# Reading an antibody's interface with toxin HicA

A glutamate on a helix of the target, toxin HicA from the Patescibacteria group, is the landmark of this site. The binder is an antibody Fv whose heavy-chain loops gather around it. All structures and outcomes here are computed predictions, untested by experiment.

Target: MAKLPNLKPREIAEILLNAGFVEETTKSAHRTYRHPTKRKYTTVSFHPGTIPQGTFRAIIRQTGMTPEEFLSYKKRKK

Starting design: VH: QVQLVQSGAEVKKPGASVKVSCKASGYTFDRNIMHWVRQAPGQGLEWMGRILPQYDLIKYAPRLQDRVTMTRDTSTSTVYMELSSLRSEDTAVYYCAREPIPPDPGGDTKGYWGQGTTVTVSS VL: DVVMTQSPLSLPVTLGQPASISCKSSQSLVGFMDNQKLNWFQQRPGQSPRRLIYKGSNRDSGVPDRFSGSGSGTDFTLKISRVEAEDVGVYYCMQTLHDPHTFGQGTRLEIK

Here is the predicted structure of the unmutated complex.
Amino acid sequence: MAKLPNLKPREIAEILLNAGFVEETTKSAHRTYRHPTKRKYTTVSFHPGTIPQGTFRAIIRQTGMTPEEFLSYKKRKK
Amino acid sequence: QVQLVQSGAEVKKPGASVKVSCKASGYTFDRNIMHWVRQAPGQGLEWMGRILPQYDLIKYAPRLQDRVTMTRDTSTSTVYMELSSLRSEDTAVYYCAREPIPPDPGGDTKGYWGQGTTVTVSS
Amino acid sequence: DVVMTQSPLSLPVTLGQPASISCKSSQSLVGFMDNQKLNWFQQRPGQSPRRLIYKGSNRDSGVPDRFSGSGSGTDFTLKISRVEAEDVGVYYCMQTLHDPHTFGQGTRLEIK
Repeated sequence: MAKLPNLKPREIAEILLNAGFVEETTKSAHRTYRHPTKRKYTTVSFHPGTIPQGTFRAIIRQTGMTPEEFLSYKKRKK
Repeated sequence: QVQLVQSGAEVKKPGASVKVSCKASGYTFDRNIMHWVRQAPGQGLEWMGRILPQYDLIKYAPRLQDRVTMTRDTSTSTVYMELSSLRSEDTAVYYCAREPIPPDPGGDTKGYWGQGTTVTVSS
Repeated sequence: DVVMTQSPLSLPVTLGQPASISCKSSQSLVGFMDNQKLNWFQQRPGQSPRRLIYKGSNRDSGVPDRFSGSGSGTDFTLKISRVEAEDVGVYYCMQTLHDPHTFGQGTRLEIK
């Protein structure tokens, strides 16, 4: 199984926002991201460190995107 | 402007390996998906797998996953496909093909194919 | 695997007449943002495949406007409004939503 890049919760949240998801905070450490027109949602746990690979894949699956599509919303660094 | 140039034809014996290269130019190499597709003589197209070079993110067709390896070299804008334990059924033309992924603002969305590499497996 | 079924497999056409090729998938091809994950390719005799249509209905750059793609979900159609001699070849549909990506069997277009 191909290895995804090691990303922090903030980086994953930024990708979700860029893809049109909206943040809904239900608890302090767990933030839900919902896409208003596609009716998709996923939850990102904001603990220190990078998100484990299995958790990251689950987040991507819940969005309905492929890993390639998901990562395409990560902004380039200048 | 976009070009995909593949390595030359190969003749191999059963049980050997072959490594085909695909050199890309004219676009942002690492941010575009590269597919490998093969076509046996007189037959249709078979998808072998894909790579997104930016993340070395690879997916193989399950029928081939035990024998195929895809790699990239970003410094030369080249992808490679290696097929091991060759059989006569692997005789085919092997193509690389670019798929731009969204979002790619201002980028060329055209799909390009390499010229093909004939691999012949015979005793 | 998603099965892609093309019809007809052989399509003899009189020069200047319309042609229509059907592609049916065994599963829905609606992706993220309602994109139809269906491409059409043309392979002229002795040449590499060339992408004609992507995302179900978008013509690639440099593809003549006599080519059009339509359909959604599981049923897709490639149309050529007036067939020209240069259109001889094999046409493939390919789905890119599900892994592995899969092609239809191909439709051989020939001039009568």

Numbering is sequential along each chain, and binder residues are marked heavy or light. At the start, heavy Ile33 and CDR-H2 surround that glutamate, target Glu68. CDR-H3 lies against target Ser72 and Tyr73, while CDR-L1 reaches target Lys38, Met65 and Glu69. Each design is made from, and compared with, the baseline: the best design so far.

## Heavy L57N / light K37R

Q: What follows from asparagine in CDR-H2 and arginine in CDR-L1?

A: The design ranks far worse. In the baseline, heavy Leu57 rests against target Leu4, Pro67 and Glu68, and light Lys37 forms a salt bridge with target Glu69. The variant cannot be placed reliably. Losing a nonpolar side chain beside a hydrophobic patch may be responsible, but neither mutation is isolated.

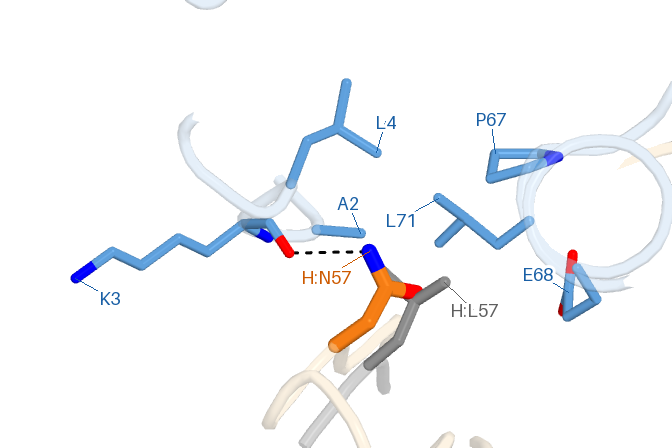
Heavy L57N is shown with the old side chain gray, the new one orange, and target residues including Leu4, Pro67 and Glu68 blue. The close-ups each come from a single predicted structure, whose polar contacts are dashed; the discussion ignores those that don't recur across predictions.

## Heavy L52I

Q: How does isoleucine compare with leucine here in CDR-H2?

A: It ranks far worse. Heavy Leu52 touches target Glu68, whereas the variant has no dependable pose. Isoleucine branches closer to the backbone, which suggests that shape matters here.

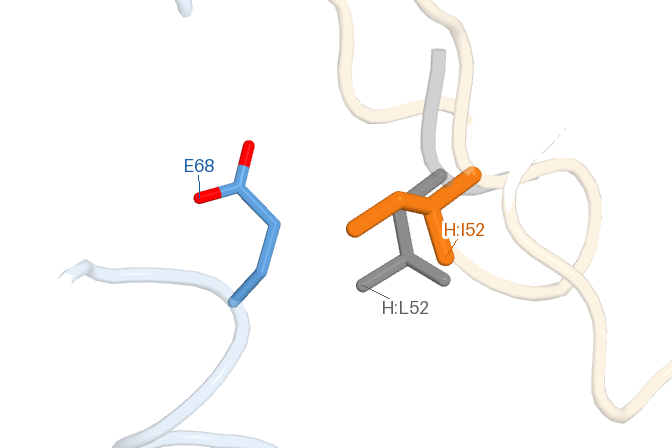
Heavy L52I appears beside target Glu68, with the variant laid onto the earlier pose.

## Heavy L57M

Q: What does methionine do at heavy position 57?

A: The ranking barely moves. Heavy Met57 keeps leucine's contacts with target Pro67 and Glu68, and trades Leu4 for Leu71. One hydrophobic contact seems to substitute for another, and the mutation is not kept.

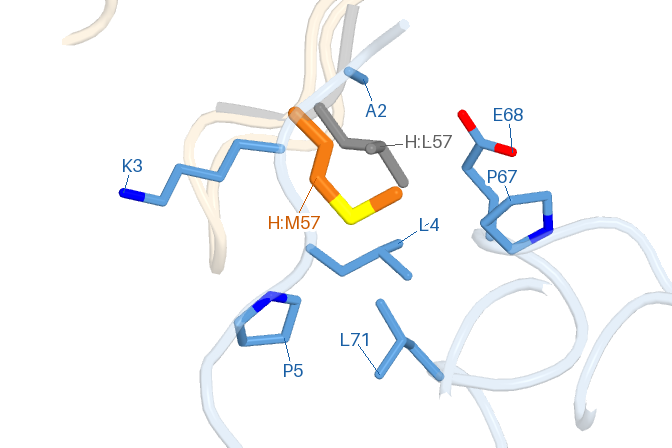
Heavy L57M is drawn near target Leu4, Pro67, Glu68 and Leu71.

## Heavy R31L / heavy L57Y

Q: How does leucine in CDR-H1 fare alongside tyrosine in CDR-H2?

A: Together they rank far worse. Heavy Arg31 in the baseline lies against target Arg76 despite their shared charge, and heavy Leu57 covers target Leu4 and Pro67. With no trustworthy pose for the variant, the contacts cannot explain the drop or assign it to either mutation.

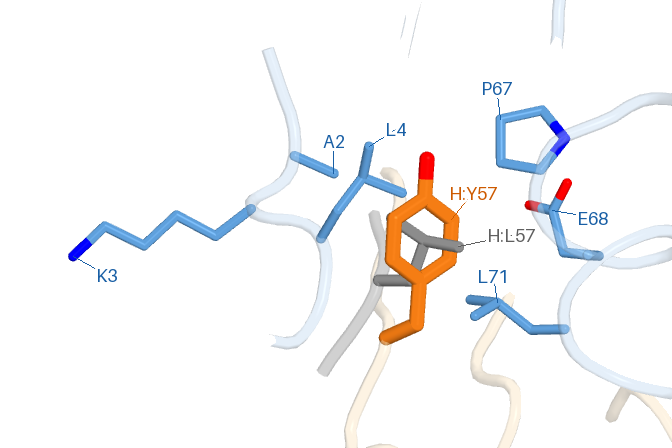
Heavy L57Y is shown near target Leu4, Pro67 and Glu68.

## Heavy R31Y

Q: What happens when tyrosine replaces that CDR-H1 arginine?

A: The design ranks about level with the baseline, which stays. Heavy Tyr31 still touches target Arg76, removes the like-charge pairing and hydrogen-bonds to the backbone of target Lys77. The contacts do not explain why this brings no gain.

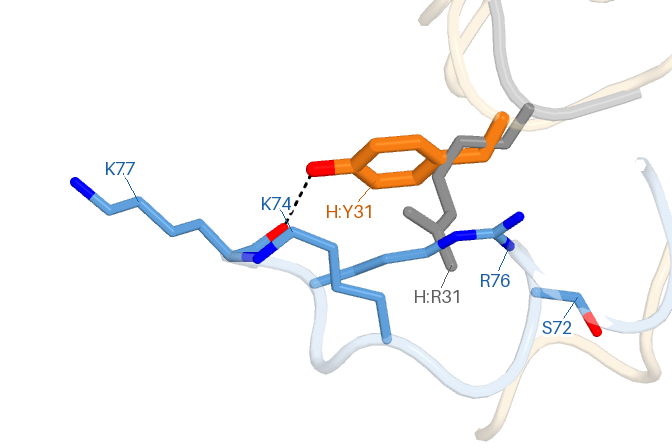
Heavy R31Y appears with target Ser72, Lys74, Arg76 and Lys77.

## Heavy P103Y

Q: How does exchanging this CDR-H3 proline for tyrosine turn out?

A: It ranks better and becomes the baseline. Like the proline, heavy Tyr103 lies against target Ser72 and Tyr73, but it adds a backbone hydrogen bond to Ser72. Neighboring heavy Pro102 also gains contact with target Glu68 and Glu69. Tyrosine offers a broad ring and the backbone NH that proline lacks, which may seat the loop more snugly on the helix.

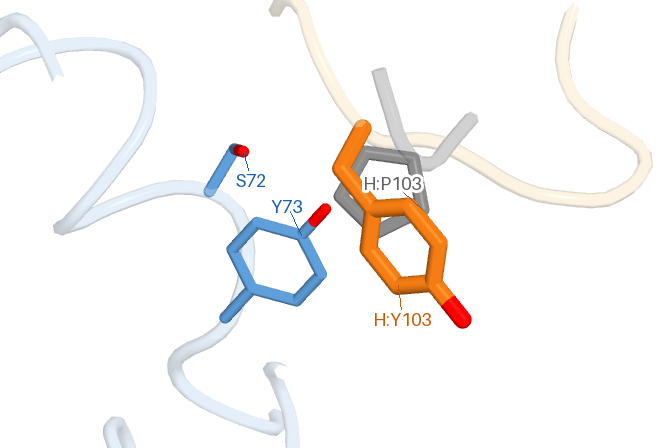
Heavy P103Y is drawn with target Ser72 and Tyr73.

## Heavy I101L

Q: What is the effect of leucine in place of isoleucine in CDR-H3?

A: The rank is essentially unchanged, so isoleucine stays. Either side chain touches target Ser72. Heavy Pro102 loses contact with target Glu68, and light Phe32 with target Lys38, apparently at little cost.

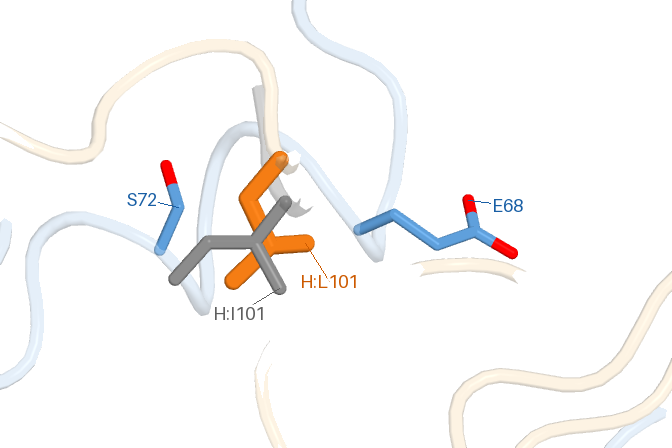
Heavy I101L is shown with target Glu68 and Ser72.

## Heavy Y103S

Q: How does serine fare at heavy position 103?

A: This design ranks far worse. The tyrosine's packing against target Ser72 and Tyr73 gives way to an uncertain pose. Serine also has a backbone NH, so that group alone is probably insufficient.

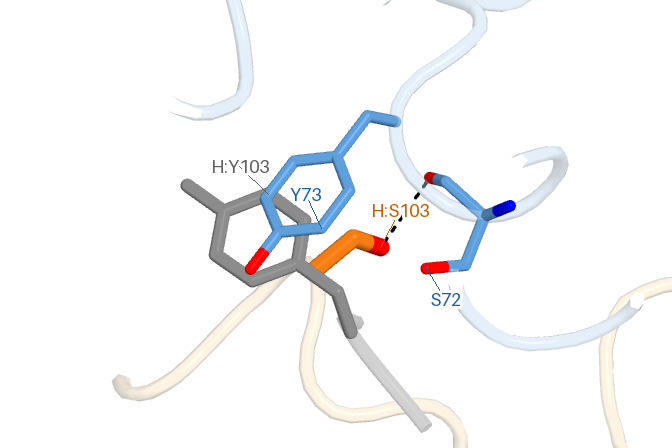
Heavy Y103S appears beside target Ser72 and Tyr73.

## Heavy L57Y / light K37R

Q: What comes of pairing tyrosine in CDR-H2 with arginine in CDR-L1?

A: The pair ranks better, and both mutations are carried forward. In the outgoing baseline, heavy Leu57 touches target Pro67 and Glu68; heavy Tyr57 instead spans Ala2, Lys3, Leu4 and Pro67. Light Lys37 only grazes target Glu69 by this stage, whereas light Arg37 forms a salt bridge with it.

Greater reach may help at both positions, but neither can take sole credit. Each mutation also appears in a far worse design, so the accompanying mutations or heavy Tyr103 probably matter.

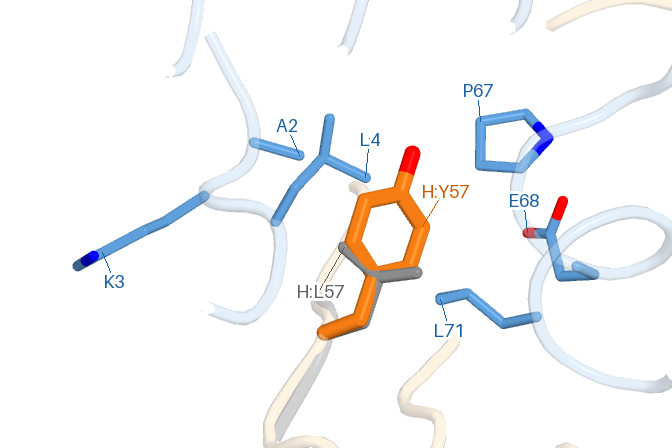
Heavy L57Y is drawn near target Ala2, Lys3, Leu4 and Pro67.

## Heavy P102D / light R37K

Q: Where does a design land with aspartate in CDR-H3 and lysine back in CDR-L1?

A: It ranks far worse. Heavy Pro102 sits against target Glu68 and Glu69, but heavy Asp102 makes no lasting contact. Light Lys37 keeps the salt bridge to target Glu69. Despite some new CDR-H2 packing, backbone hydrogen bonds vanish between heavy Tyr103 and target Ser72, and between light Phe32 and target Lys38. Repulsion between the aspartate and the glutamates is a plausible cause, though the mutations are not separated.

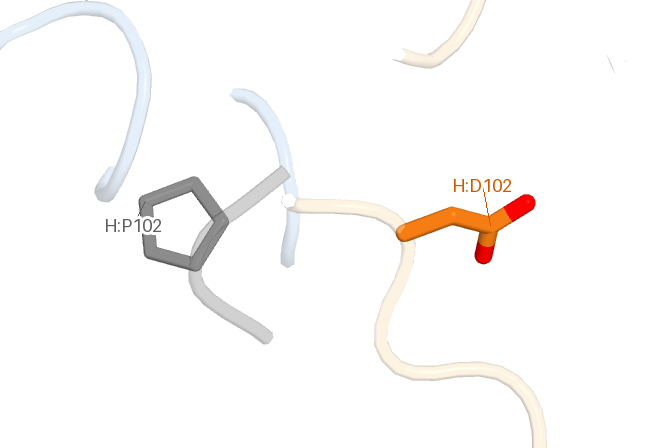
Heavy P102D is shown with the old binder laid onto the new pose and no target residue close enough to draw.

## Light D34K

Q: What does reversing this CDR-L1 charge do?

A: The result ranks worse. Light Asp34 forms a salt bridge with target Lys38, which light Lys34 scarcely reaches. Losing that attraction likely outweighs a new contact between light Phe32 and target Glu69.

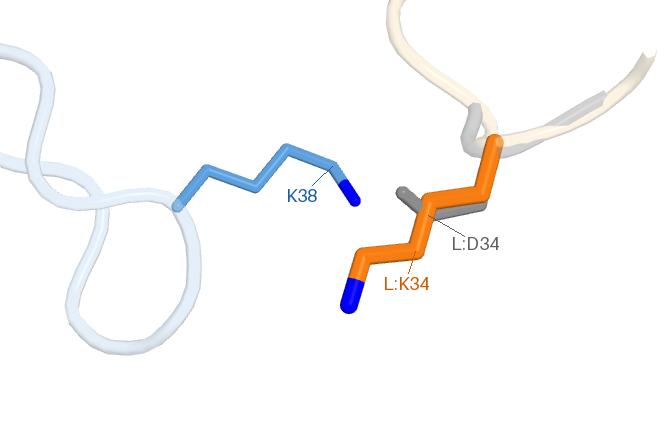
Light D34K appears with target Lys38.

## Heavy Y103F / light F32V

Q: How do phenylalanine in CDR-H3 and valine in CDR-L1 perform together?

A: They rank far worse, and no reliable pose emerges. In the baseline, light Phe32 nestles against target Phe21, Lys38 and Met65, a largely nonpolar surface that valine may be too short to cover. Heavy Tyr103, beside target Ser72 and Tyr73, also loses its hydroxyl, so either mutation could be responsible.

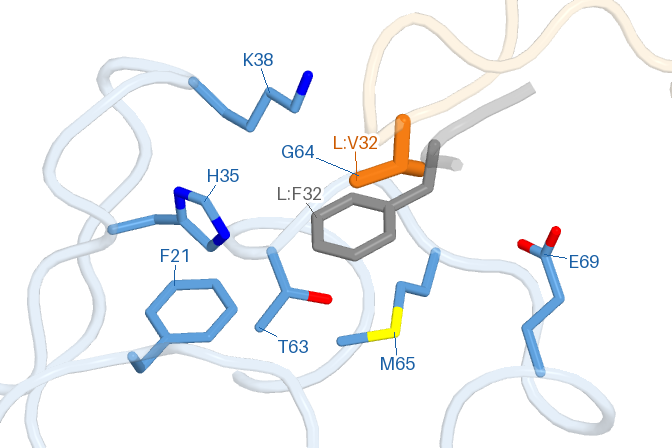
Light F32V is drawn near target Phe21, Lys38, Met65 and Glu69.

## Heavy Y103M

Q: What happens with methionine at heavy position 103?

A: The ranking is far worse. Heavy Met103 still touches target Ser72 and Tyr73 but lacks the backbone hydrogen bond to Ser72. Heavy Pro102 leaves target Glu68 and Glu69, and light Phe32 loses its backbone hydrogen bond to target Lys38. New contacts, including a salt bridge from heavy Asp30 to target Arg76, do not compensate. A flexible chain may position the loop less well than tyrosine's ring.

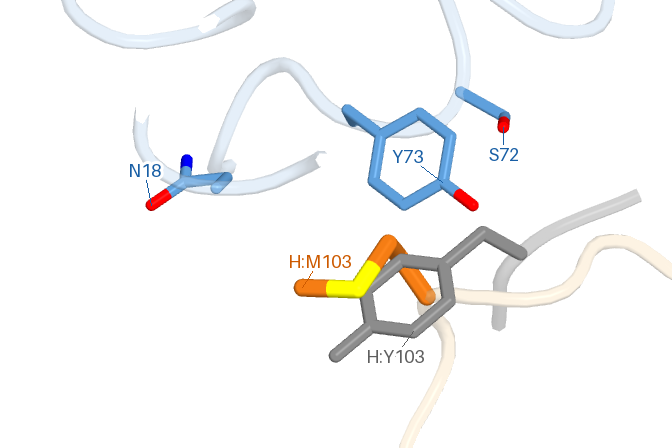
Heavy Y103M is shown with target Asn18, Ser72 and Tyr73.

## Heavy Y103R

Q: How does arginine compare with tyrosine at the same position?

A: Arginine ranks far worse and leaves the binder's placement uncertain. Its long, charged side chain presumably cannot reproduce tyrosine's fit against target Ser72 and Tyr73.

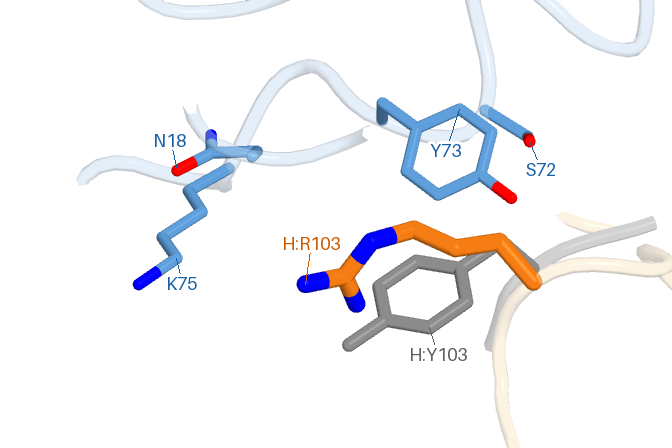
Heavy Y103R appears with target Asn18, Ser72, Tyr73 and Lys75.

## Heavy R50N

Q: What follows when asparagine replaces this CDR-H2 arginine?

A: The design ranks better, and the mutation is kept. Heavy Arg50 forms a salt bridge with target Glu68, which heavy Asn50 hardly touches. Heavy Lys59 takes over the bridge, and heavy Arg31 gains hydrogen bonds to the backbone of target Ser72 and Lys74. The smaller side chain may let the loops settle while the glutamate keeps a positive partner.

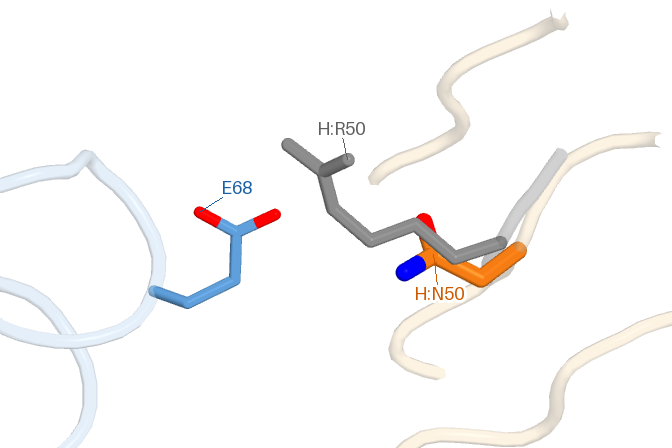
Heavy R50N is drawn beside target Glu68.

## Heavy R50N / heavy L57Y / heavy P103Y / light K37R

These mutations together give the best design overall. It ranks far better than the start, and its interface is predicted with confidence.

Final design: VH: QVQLVQSGAEVKKPGASVKVSCKASGYTFDRNIMHWVRQAPGQGLEWMGNILPQYDYIKYAPRLQDRVTMTRDTSTSTVYMELSSLRSEDTAVYYCAREPIPYDPGGDTKGYWGQGTTVTVSS VL: DVVMTQSPLSLPVTLGQPASISCKSSQSLVGFMDNQRLNWFQQRPGQSPRRLIYKGSNRDSGVPDRFSGSGSGTDFTLKISRVEAEDVGVYYCMQTLHDPHTFGQGTRLEIK

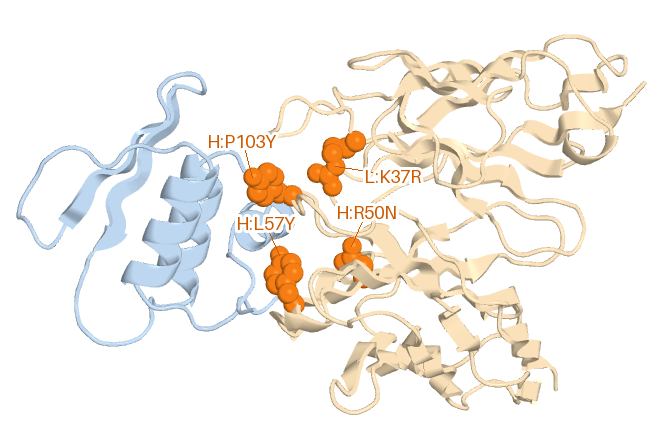
The whole final complex shows the target in pale blue, the binder in pale orange, and side chains that differ from the start as orange spheres.

## What this target wants from a binder

The predictions favor aromatic rings around the target helix that carries Glu68. The clearest case is heavy Tyr103 against target Ser72 and Tyr73, where proline, serine, methionine and arginine all rank worse. Heavy Tyr57 covers the target's N-terminal residues and Pro67, and light Phe32 covers target Phe21 and Met65, although neither choice is tested alone. Along the helix itself, the favored design keeps nonpolar heavy Leu52 and heavy Pro102.

They also favor complementary charges: heavy Lys59 with target Glu68, light Arg37 with target Glu69, light Asp34 with target Lys38 and, though never varied, heavy Asp104 with target Arg76. At heavy position 50, asparagine is preferred to arginine. Heavy positions 31 and 101 tolerate tyrosine and leucine, respectively.

The predictions argue against isoleucine at heavy position 52 and lysine at light position 34. Less certainly, since the evidence comes from paired mutations, they disfavor an acid at heavy position 102, a small polar residue at heavy position 57 and a short side chain at light position 32.